Nanobody recognition of an alpha/beta hydrolase from Flavobacterium oreochromis

The site on this Flavobacterium oreochromis alpha/beta hydrolase posed a problem of mixed chemistry. Short strands and loops placed lysines and aspartates beside small nonpolar groups and glycine-exposed backbone, and a nanobody had to cover this surface while compensating polar groups for the water they lost. Nothing was assayed: all structures and effects on binding were predicted by a model.

Target sequence: MSSSLPKDYKFNFEIPLEEKFIPSFDGAVQHGLLFKVSKPKGIIFYLHGNAGNVLTWGGISKFYCSLGYDLFILDYRSFGKSDGVIQGEEQMLKDIEIVYNSVSKSYEKKI

Starting nanobody: EVQLVESGGGVVQPGGSLRLSCVASRIIVRYNAMAWYRQTPGNQRDWLATINRYDIRVYADSVKGRFTVSRDNAKNTVYLQMNSLRPEDTALYYCRDVNYGYWGQGTLVTVSS

The two are predicted to dock like this:
Amino acid sequence: MSSSLPKDYKFNFEIPLEEKFIPSFDGAVQHGLLFKVSKPKGIIFYLHGNAGNVLTWGGISKFYCSLGYDLFILDYRSFGKSDGVIQGEEQMLKDIEIVYNSVSKSYEKKI
Amino acid sequence: EVQLVESGGGVVQPGGSLRLSCVASRIIVRYNAMAWYRQTPGNQRDWLATINRYDIRVYADSVKGRFTVSRDNAKNTVYLQMNSLRPEDTALYYCRDVNYGYWGQGTLVTVSS
């Protein structure tokens, strides 16, 4: 189930993080959490299931960051703090591609 | 029915400034992602800037640093402040409700000496 978050919601996970807001092809702003380690080996781009949001799924950061990777968790459009409405698979794949390219471009290893 | 009405277009010299307004009815801009686009003849509408319900403001690279999107919730109005205008900014400018896909009718901006 998707859910929206309050405007001023503050994420309180163990791993240091940045909130990212990335415009998609149609101007809808997609939101995700970038969990950061020192000297990352690369970045893991995590696509959660169709229930919950980055708050629900953010706890996996401890596992993946312990492997030495930065971790990005995306909320699909209309989930969490992400804008827009879901109109189909092609639309969501465009969102994912745009966000992936934006957050991963400075990393040598992308998973 | 939803209406988005753009205004503030006009003719301006290169390096000049304009502020566009988009007055909305039957939607509340505070609760929506509101965006600005522009279109030149024979081309698709290009996204320029968005302000969403969290006050996140994002911009296309072509206008970053020159254009600023904002809103006045009391007037149910979205603005686009355009500075350092160039001839290539000449276009028809549209306001859009990104969440529901509504469009305004556009306001023309011409940048020429």
């Amino acid at each position: 189930m998707s859910s929206s978050l309050p405007k001023d919601y503050k994420f309180n996970f163990e791993i240091p993080l940045e909130e990212k807001f990335i415009p998609s092809f149609d101007g809808a702003v997609q939101h995700g959490l970038l969990f950061k380690v020192s000297k990352p080996k690369g970045i893991i781009f995590y696509l959660h299931g169709n229930a919950g949001n980055v708050l629900t799924w953010g706890g996996i950061s401890k596992f993946y960051c312990s492997l030495g990777y930065d971790l990005f968790i995306l909320d699909y459009r209309s989930f969490g703090k992400s804008d827009g409405v879901i109109q189909g698979e092609e639309q969501m794949l465009k969102d994912i591609e745009i966000v992936y390219n934006s957050v991963s471009k400075s990393y040598e290893k992308k998973i | 029915e939803v209406q988005l009405v753009e205004s503030g277009g006009g003719v301006v010299q290169p390096g000049g400034s304009l502020r566009l307004s988009c007055v909305a009815s039957r939607i509340i801009v505070r609760y929506n992602a509101m965006a600005w686009y522009r279109q030149t003849p024979g081309n698709q509408r290009d996204w320029l800037a968005t302000i969403n319900r969290y006050d996140i403001r994002v911009y296309a690279d072509s206008v970053k640093g020159r254009f600023t999107v904002s809103r006045d919730n009391a007037k149910n109005t979205v603005y686009l402040q355009m500075n350092s205008l160039r001839p290539e900014d000449t276009a028809l400018y549209y306001c859009r409700d990104v969440n529901y896909g509504y469009w305004g009718q556009g306001t023309l901006v011409t940048v020429s000496s």

Residues are numbered sequentially along each chain, not by an antibody scheme. The starting nanobody was the first working design.

1. The first design combined V58->P, V98->Y and N99->D. In CDR2, V58 had lain against target P23 and V29; in CDR3, V98 had covered target D26, G27 and A28, and N99 had hydrogen-bonded to the target G84 backbone. Relative to the start, the variant was predicted to bind better, and it became the working design. P58 and Y98 kept the old packing, Y98 added a hydrogen bond to the D26 backbone, and binder R96 formed a salt bridge with D26. These gains may have outweighed D99's loss of the G84 bond.

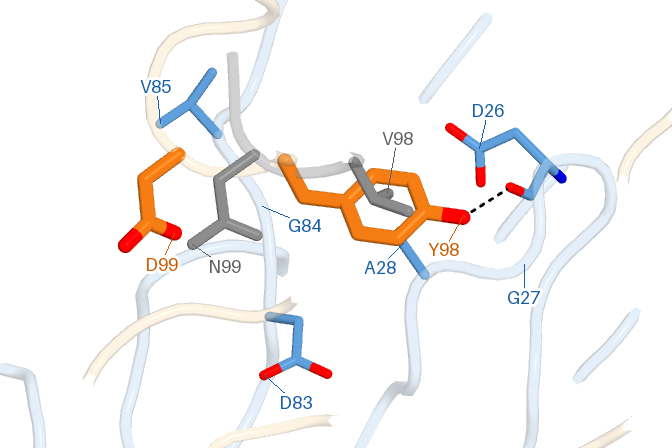
V98->Y and N99->D near target D26–A28 and D83–V85, with old side chains gray, new ones orange and target residues blue. The close-ups each come from a single predicted structure, whose polar contacts are dashed; a bond that most other predictions lack is treated as absent in the text.

2. R30->G and A33->H altered CDR1, where R30 had grazed target K7 and A33 had rested on target D83. The pair greatly weakened predicted affinity and was dropped. No reliable binding mode emerged; histidine may have been too large for the space alanine filled.

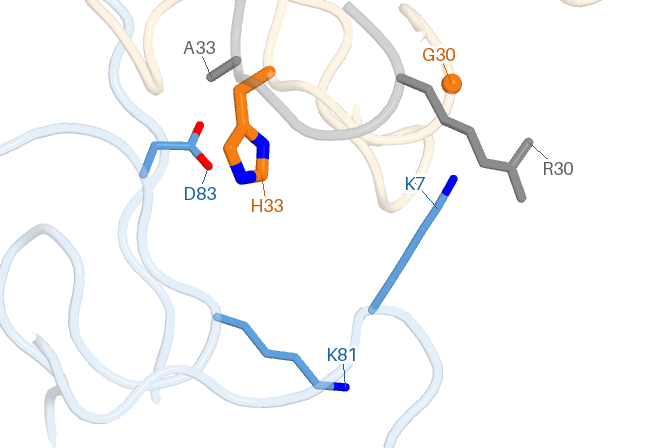
A33->H and R30->G near target K7, K81 and D83.

3. N52->F and Y54->K replaced CDR2 residues that had hydrogen-bonded to target D83 and the target L5 backbone, respectively; Y54 had also touched target K7, F21 and K81. Computed binding was severely impaired, and neither was kept. The model could not place the nanobody with confidence. Phenylalanine cannot donate asparagine's hydrogen bond, and the new lysine might have repelled the target's lysines.

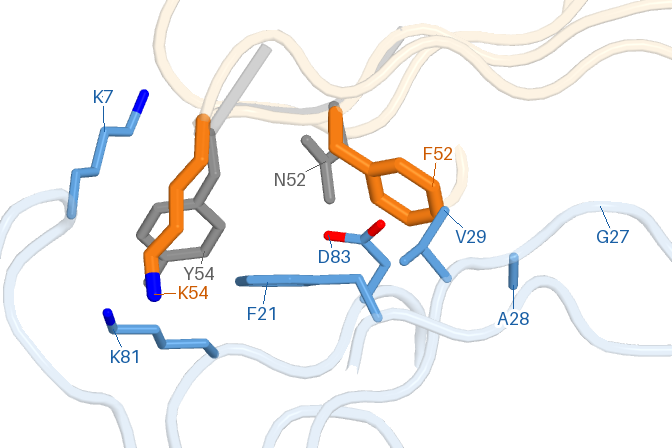
Y54->K and N52->F, laid onto the earlier pose, near target K7, F21, K81 and D83.

4. N32->R changed a CDR1 residue with no steady target contact, while R53->Y removed a CDR2 salt bridge to target D83 and a hydrogen bond to the target G80 backbone. The variant was classed as strongly affinity-enhancing in the prediction and became the working design. Y53 lay against target K7, binder Y54 moved its hydrogen bond from target L5 to the K7 backbone, and R32 remained uninvolved. A ring along lysine's aliphatic stem plausibly offered more than the salt bridge, although neither substitution was tested alone.

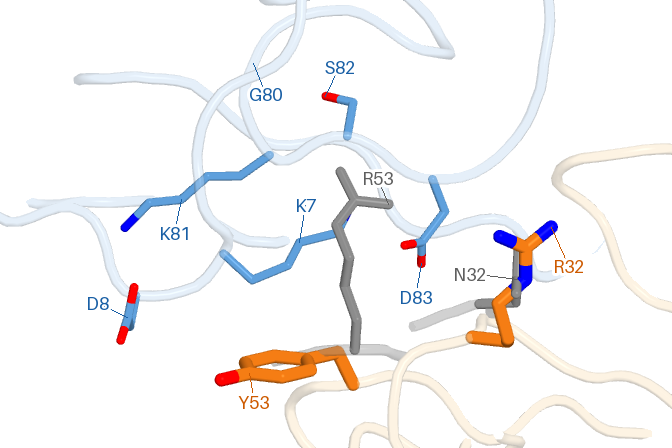
R53->Y and N32->R near target K7, D8 and G80–D83.

5. Y53->R and Y98->I replaced the ring on target K7 and the ring covering target D26–A28. Introducing them gave a large decline in modelled binding, so both tyrosines stayed. R53 only brushed the target, without recovering its salt bridge, and I98 reached G27 and A28 but not D26. Lost coverage at both sites was a likely cause.

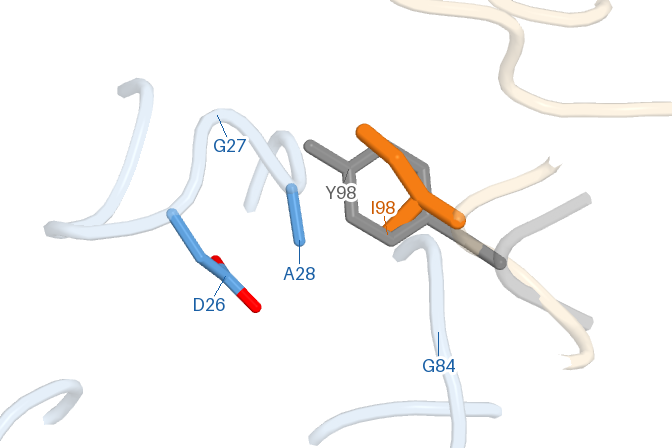
Y98->I near target D26–A28 and G84.

6. T50->S and R96->L came next. T50, in CDR2, had touched target G27 and hydrogen-bonded to its backbone; R96, in CDR3, by now only skimmed target D26 and Q87. Applied together, they were predicted to benefit binding and were carried into the working design. S50 made marginal contact with D26 and G27, and L96 had no steady partner, so their own contacts did not explain the gain.

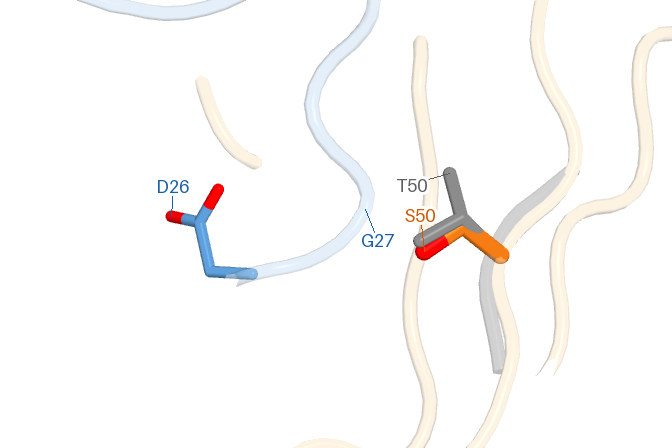
T50->S near target D26 and G27.

7. S50->L, Y53->L and Y98->M were combined. S50 had sat loosely by target D26 and G27, Y53 had covered target K7, and Y98 had spanned target D26–A28, now hydrogen-bonding to the backbone of both D26 and A28. Relative to the working design, the variant was expected to bind far worse and was set aside. The nanobody docked differently, with L50 on target G59 and I60, M98 on target T56 and W57, and L53 unpartnered. Aliphatic bulk apparently could not sustain the original arrangement.

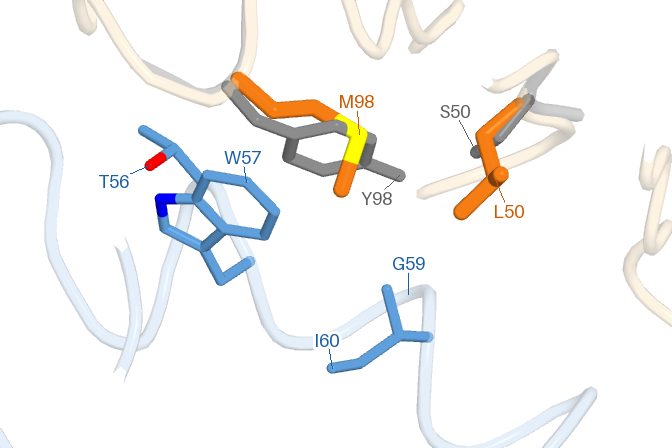
Y98->M and S50->L, with the old binder laid onto the new pose, near target T56, W57, G59 and I60.

8. Y53->R and Y98->V put the starting residues in place of the rings on target K7 and D26–A28. This sharply weakened computed affinity and was not retained. R53 regained its salt bridge to target D83, but V98 touched only A28, and binder W47 and Y54 lost their hydrogen bonds to the D26 and K7 backbone, respectively. The ion pair, even with new hydrogen bonds elsewhere, seemed a poor exchange.

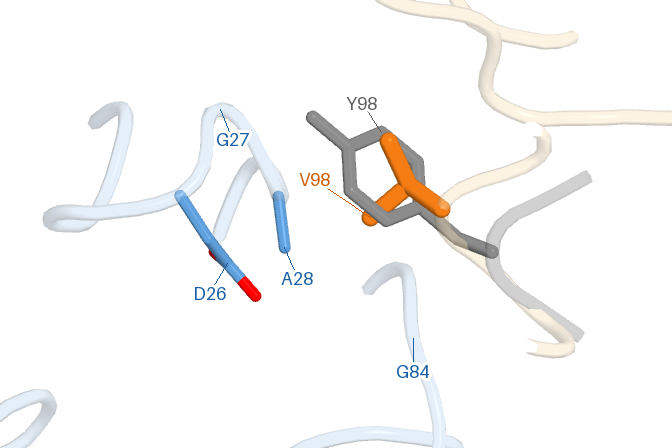
Y98->V near target D26–A28 and G84.

9. P58->I and Y98->G changed the proline lying on target P23 and G27 and the tyrosine over target D26–A28. Predicted binding was badly impaired, and the working design stood. No dependable complex was obtained. Glycine left no side chain to cover the target backbone, a plausible cause, though isoleucine may have contributed.

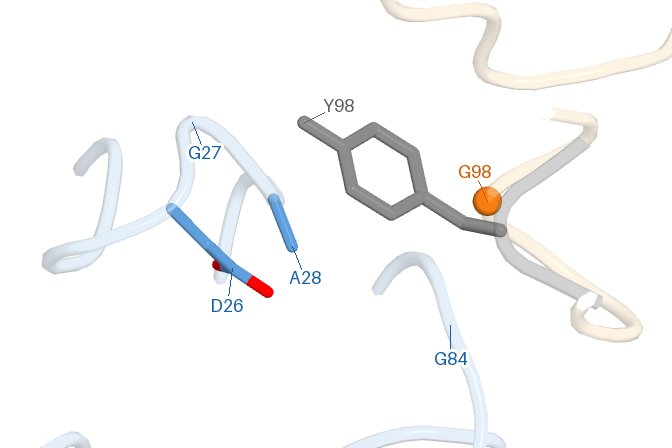
Y98->G, laid onto the earlier pose, near target D26–A28 and G84.

10. Y53->T and Y54->R replaced adjacent rings on target K7; Y54 had also bonded to that residue's backbone and touched target F21. The model classed the pair as strongly affinity-reducing, and it was discarded. T53 scarcely reached K7, while R54 kept F21 but came close to target K81. Lost packing and like-charge repulsion probably acted together.

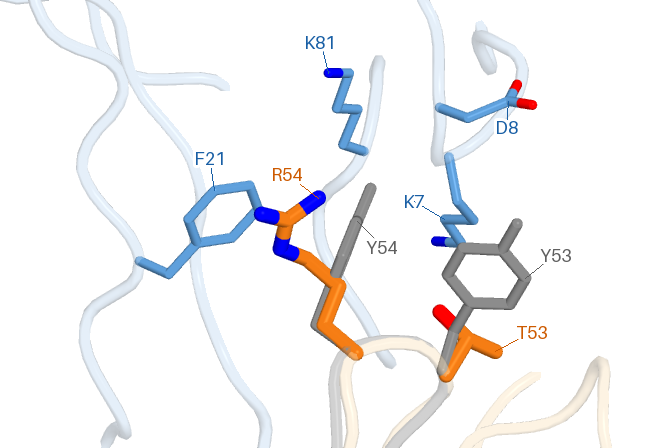
Y54->R and Y53->T near target K7, D8, F21 and K81.

11. S50->T, Y53->R and Y98->V restored starting residues at the loose contact with target D26 and G27 and at the rings on target K7 and D26–A28. Introducing them brought a steep fall in expected binding, and none was adopted. In a shifted pose, T50 hydrogen-bonded to the G27 backbone and R53 paired with target D83. As in design 8, binder W47 and Y54 lost their hydrogen bonds, suggesting that threonine could not make up for the missing tyrosines.

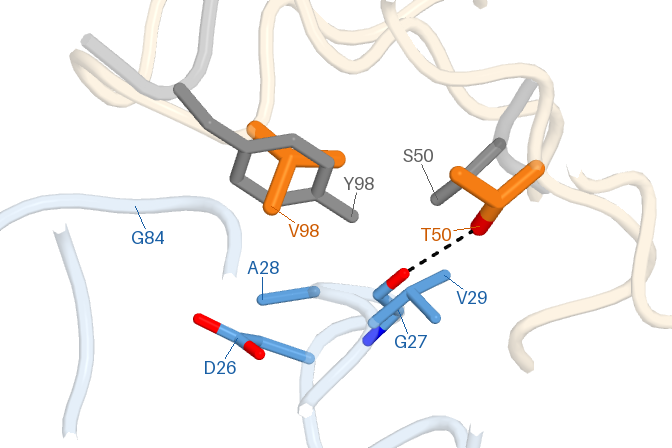
Y98->V and S50->T near target D26–V29 and G84.

12. S50->N and N52->V altered the serine near target D26 and G27 and the asparagine hydrogen-bonded to target D83. They were predicted to be highly detrimental and were dropped. The nanobody's placement became uncertain. Valine, like phenylalanine earlier, offered D83 no side-chain donor, and N50 may have been too large.

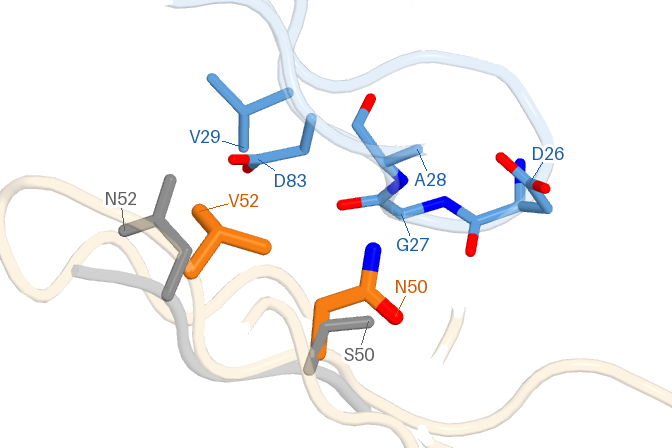
S50->N and N52->V, laid onto the earlier pose, near target D26–V29 and D83.

13. I56->L and Y98->F changed the CDR2 isoleucine on target F21 and V29 and the tyrosine over target D26–A28. Relative to the working design, the variant was predicted to bind worse and was not kept. Both new residues retained their packing partners, but F98 made no hydrogen bonds to the target backbone. This suggested that the hydroxyl mattered, although leucine's different shape could have shared the cost.

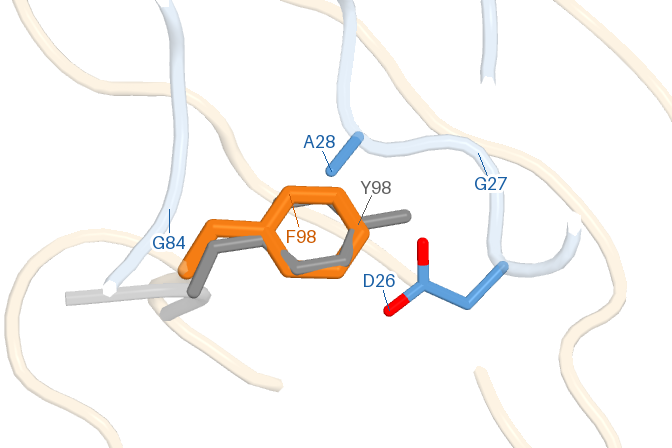
Y98->F near target D26–A28 and G84.

14. Y54->K and Y98->K replaced the tyrosines on target K7 and F21 and on target D26–A28. The pair greatly weakened modelled affinity and was abandoned. No credible docking remained. Flexible cations probably reproduced neither ring's flat surface, even with acidic D26 near position 98.

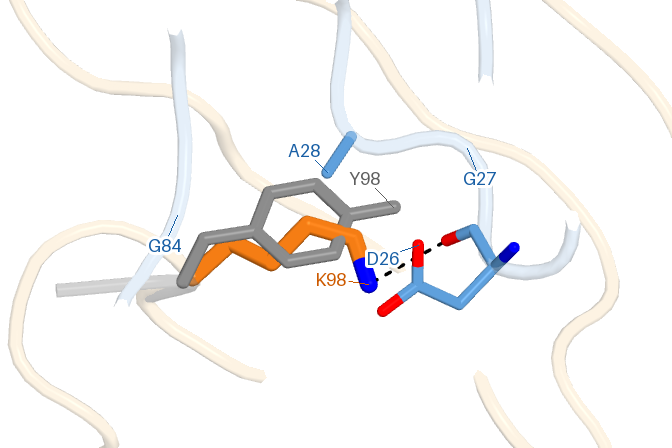
Y98->K near target D26–A28 and G84.

15. Y53->F and P58->S altered the ring on target K7 and the proline on target P23 and G27. Computed binding was impaired, and the working design was unchanged. F53 still lay on K7, whereas S58 scarcely met its partners. Lost nonpolar contact at position 58 was the likelier cause, though the missing hydroxyl could not be excluded.

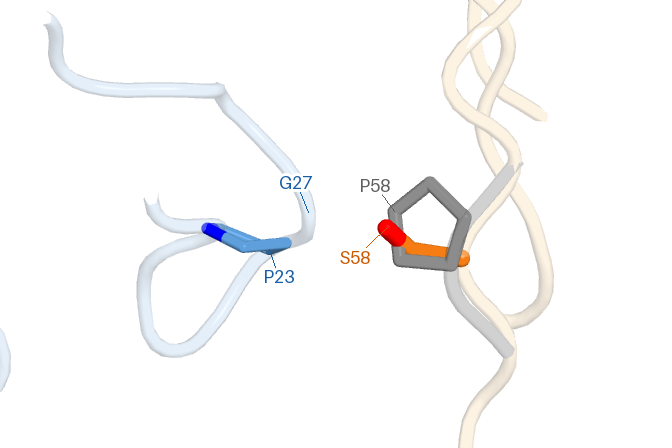
P58->S near target P23 and G27.

16. S50->P and I56->M changed the serine beside target D26 and G27 and the isoleucine spanning target F21 and V29. The prediction classed them as strongly affinity-reducing, and neither was retained. P50 met G27 and M56 lost V29, while the pose shifted and binder W47 and Y54 gave up their hydrogen bonds. Altered shape at either position may have displaced these neighbours.

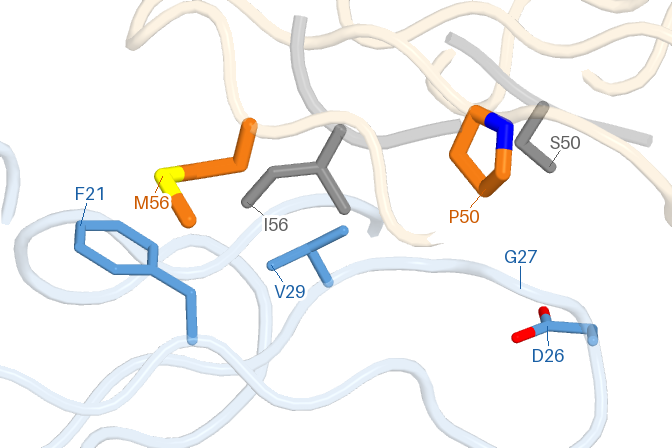
I56->M and S50->P near target F21, D26, G27 and V29.

17. N52->K and P58->H replaced the hydrogen-bond partner of target D83 and the proline on target P23 and G27. Introducing them produced a large decline in predicted binding, and they were rejected. The model found no convincing pose. Lysine complemented D83 in charge but may have been too long, and histidine may have crowded P23.

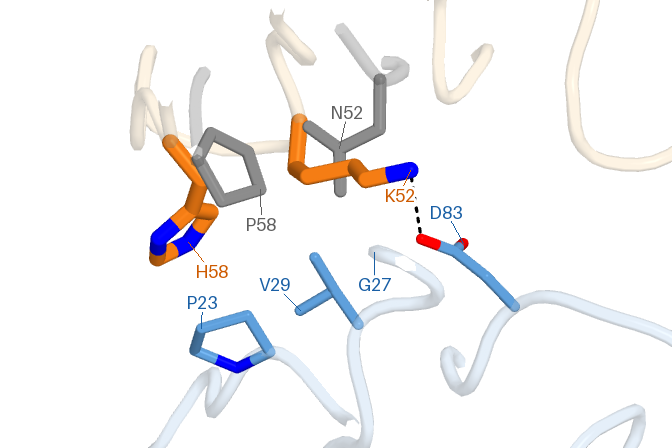
N52->K and P58->H near target P23, G27, V29 and D83.

The best overall was design 6, carrying N32->R, T50->S, R53->Y, V58->P, R96->L, V98->Y and N99->D. It was predicted to bind far better than the start, with a confidently modelled interface.

Final nanobody: EVQLVESGGGVVQPGGSLRLSCVASRIIVRYRAMAWYRQTPGNQRDWLASINYYDIRPYADSVKGRFTVSRDNAKNTVYLQMNSLRPEDTALYYCLDYDYGYWGQGTLVTVSS

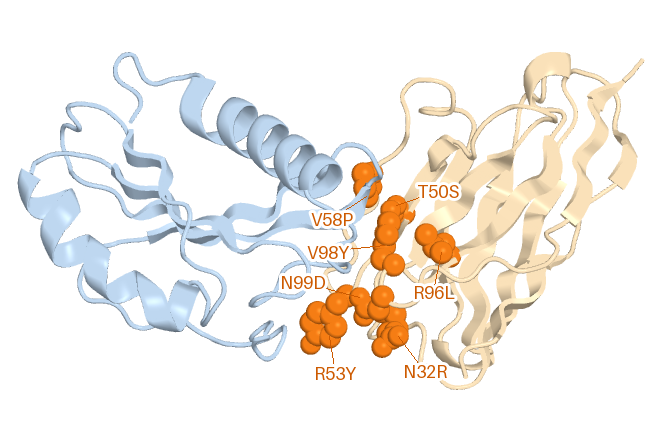
The whole final complex, with the target pale blue, the binder pale orange and side chains that differ from the start as orange spheres.

The predictions favored aromatic surfaces combined with hydrogen bonds to the target backbone. Binder Y98 and framework W47 served this role around target D26–A28, as did Y54 at target K7, supported by a ring at position 53. Compact nonpolar residues filled out the interface, with I56 on target F21 and V29 and P58 on target P23 and G27. Target D83 was best met by small A33 and the neutral donor N52, and serine was favored at binder position 50.

The predictions disfavored designs with positive charge at binder positions 52–54, nonaromatic residues at 98, or extra bulk at 33 and 50; restoring the salt bridge to target D83 did not rescue predicted binding. Because substitutions always came in groups, these preferences remained inferences about individual positions.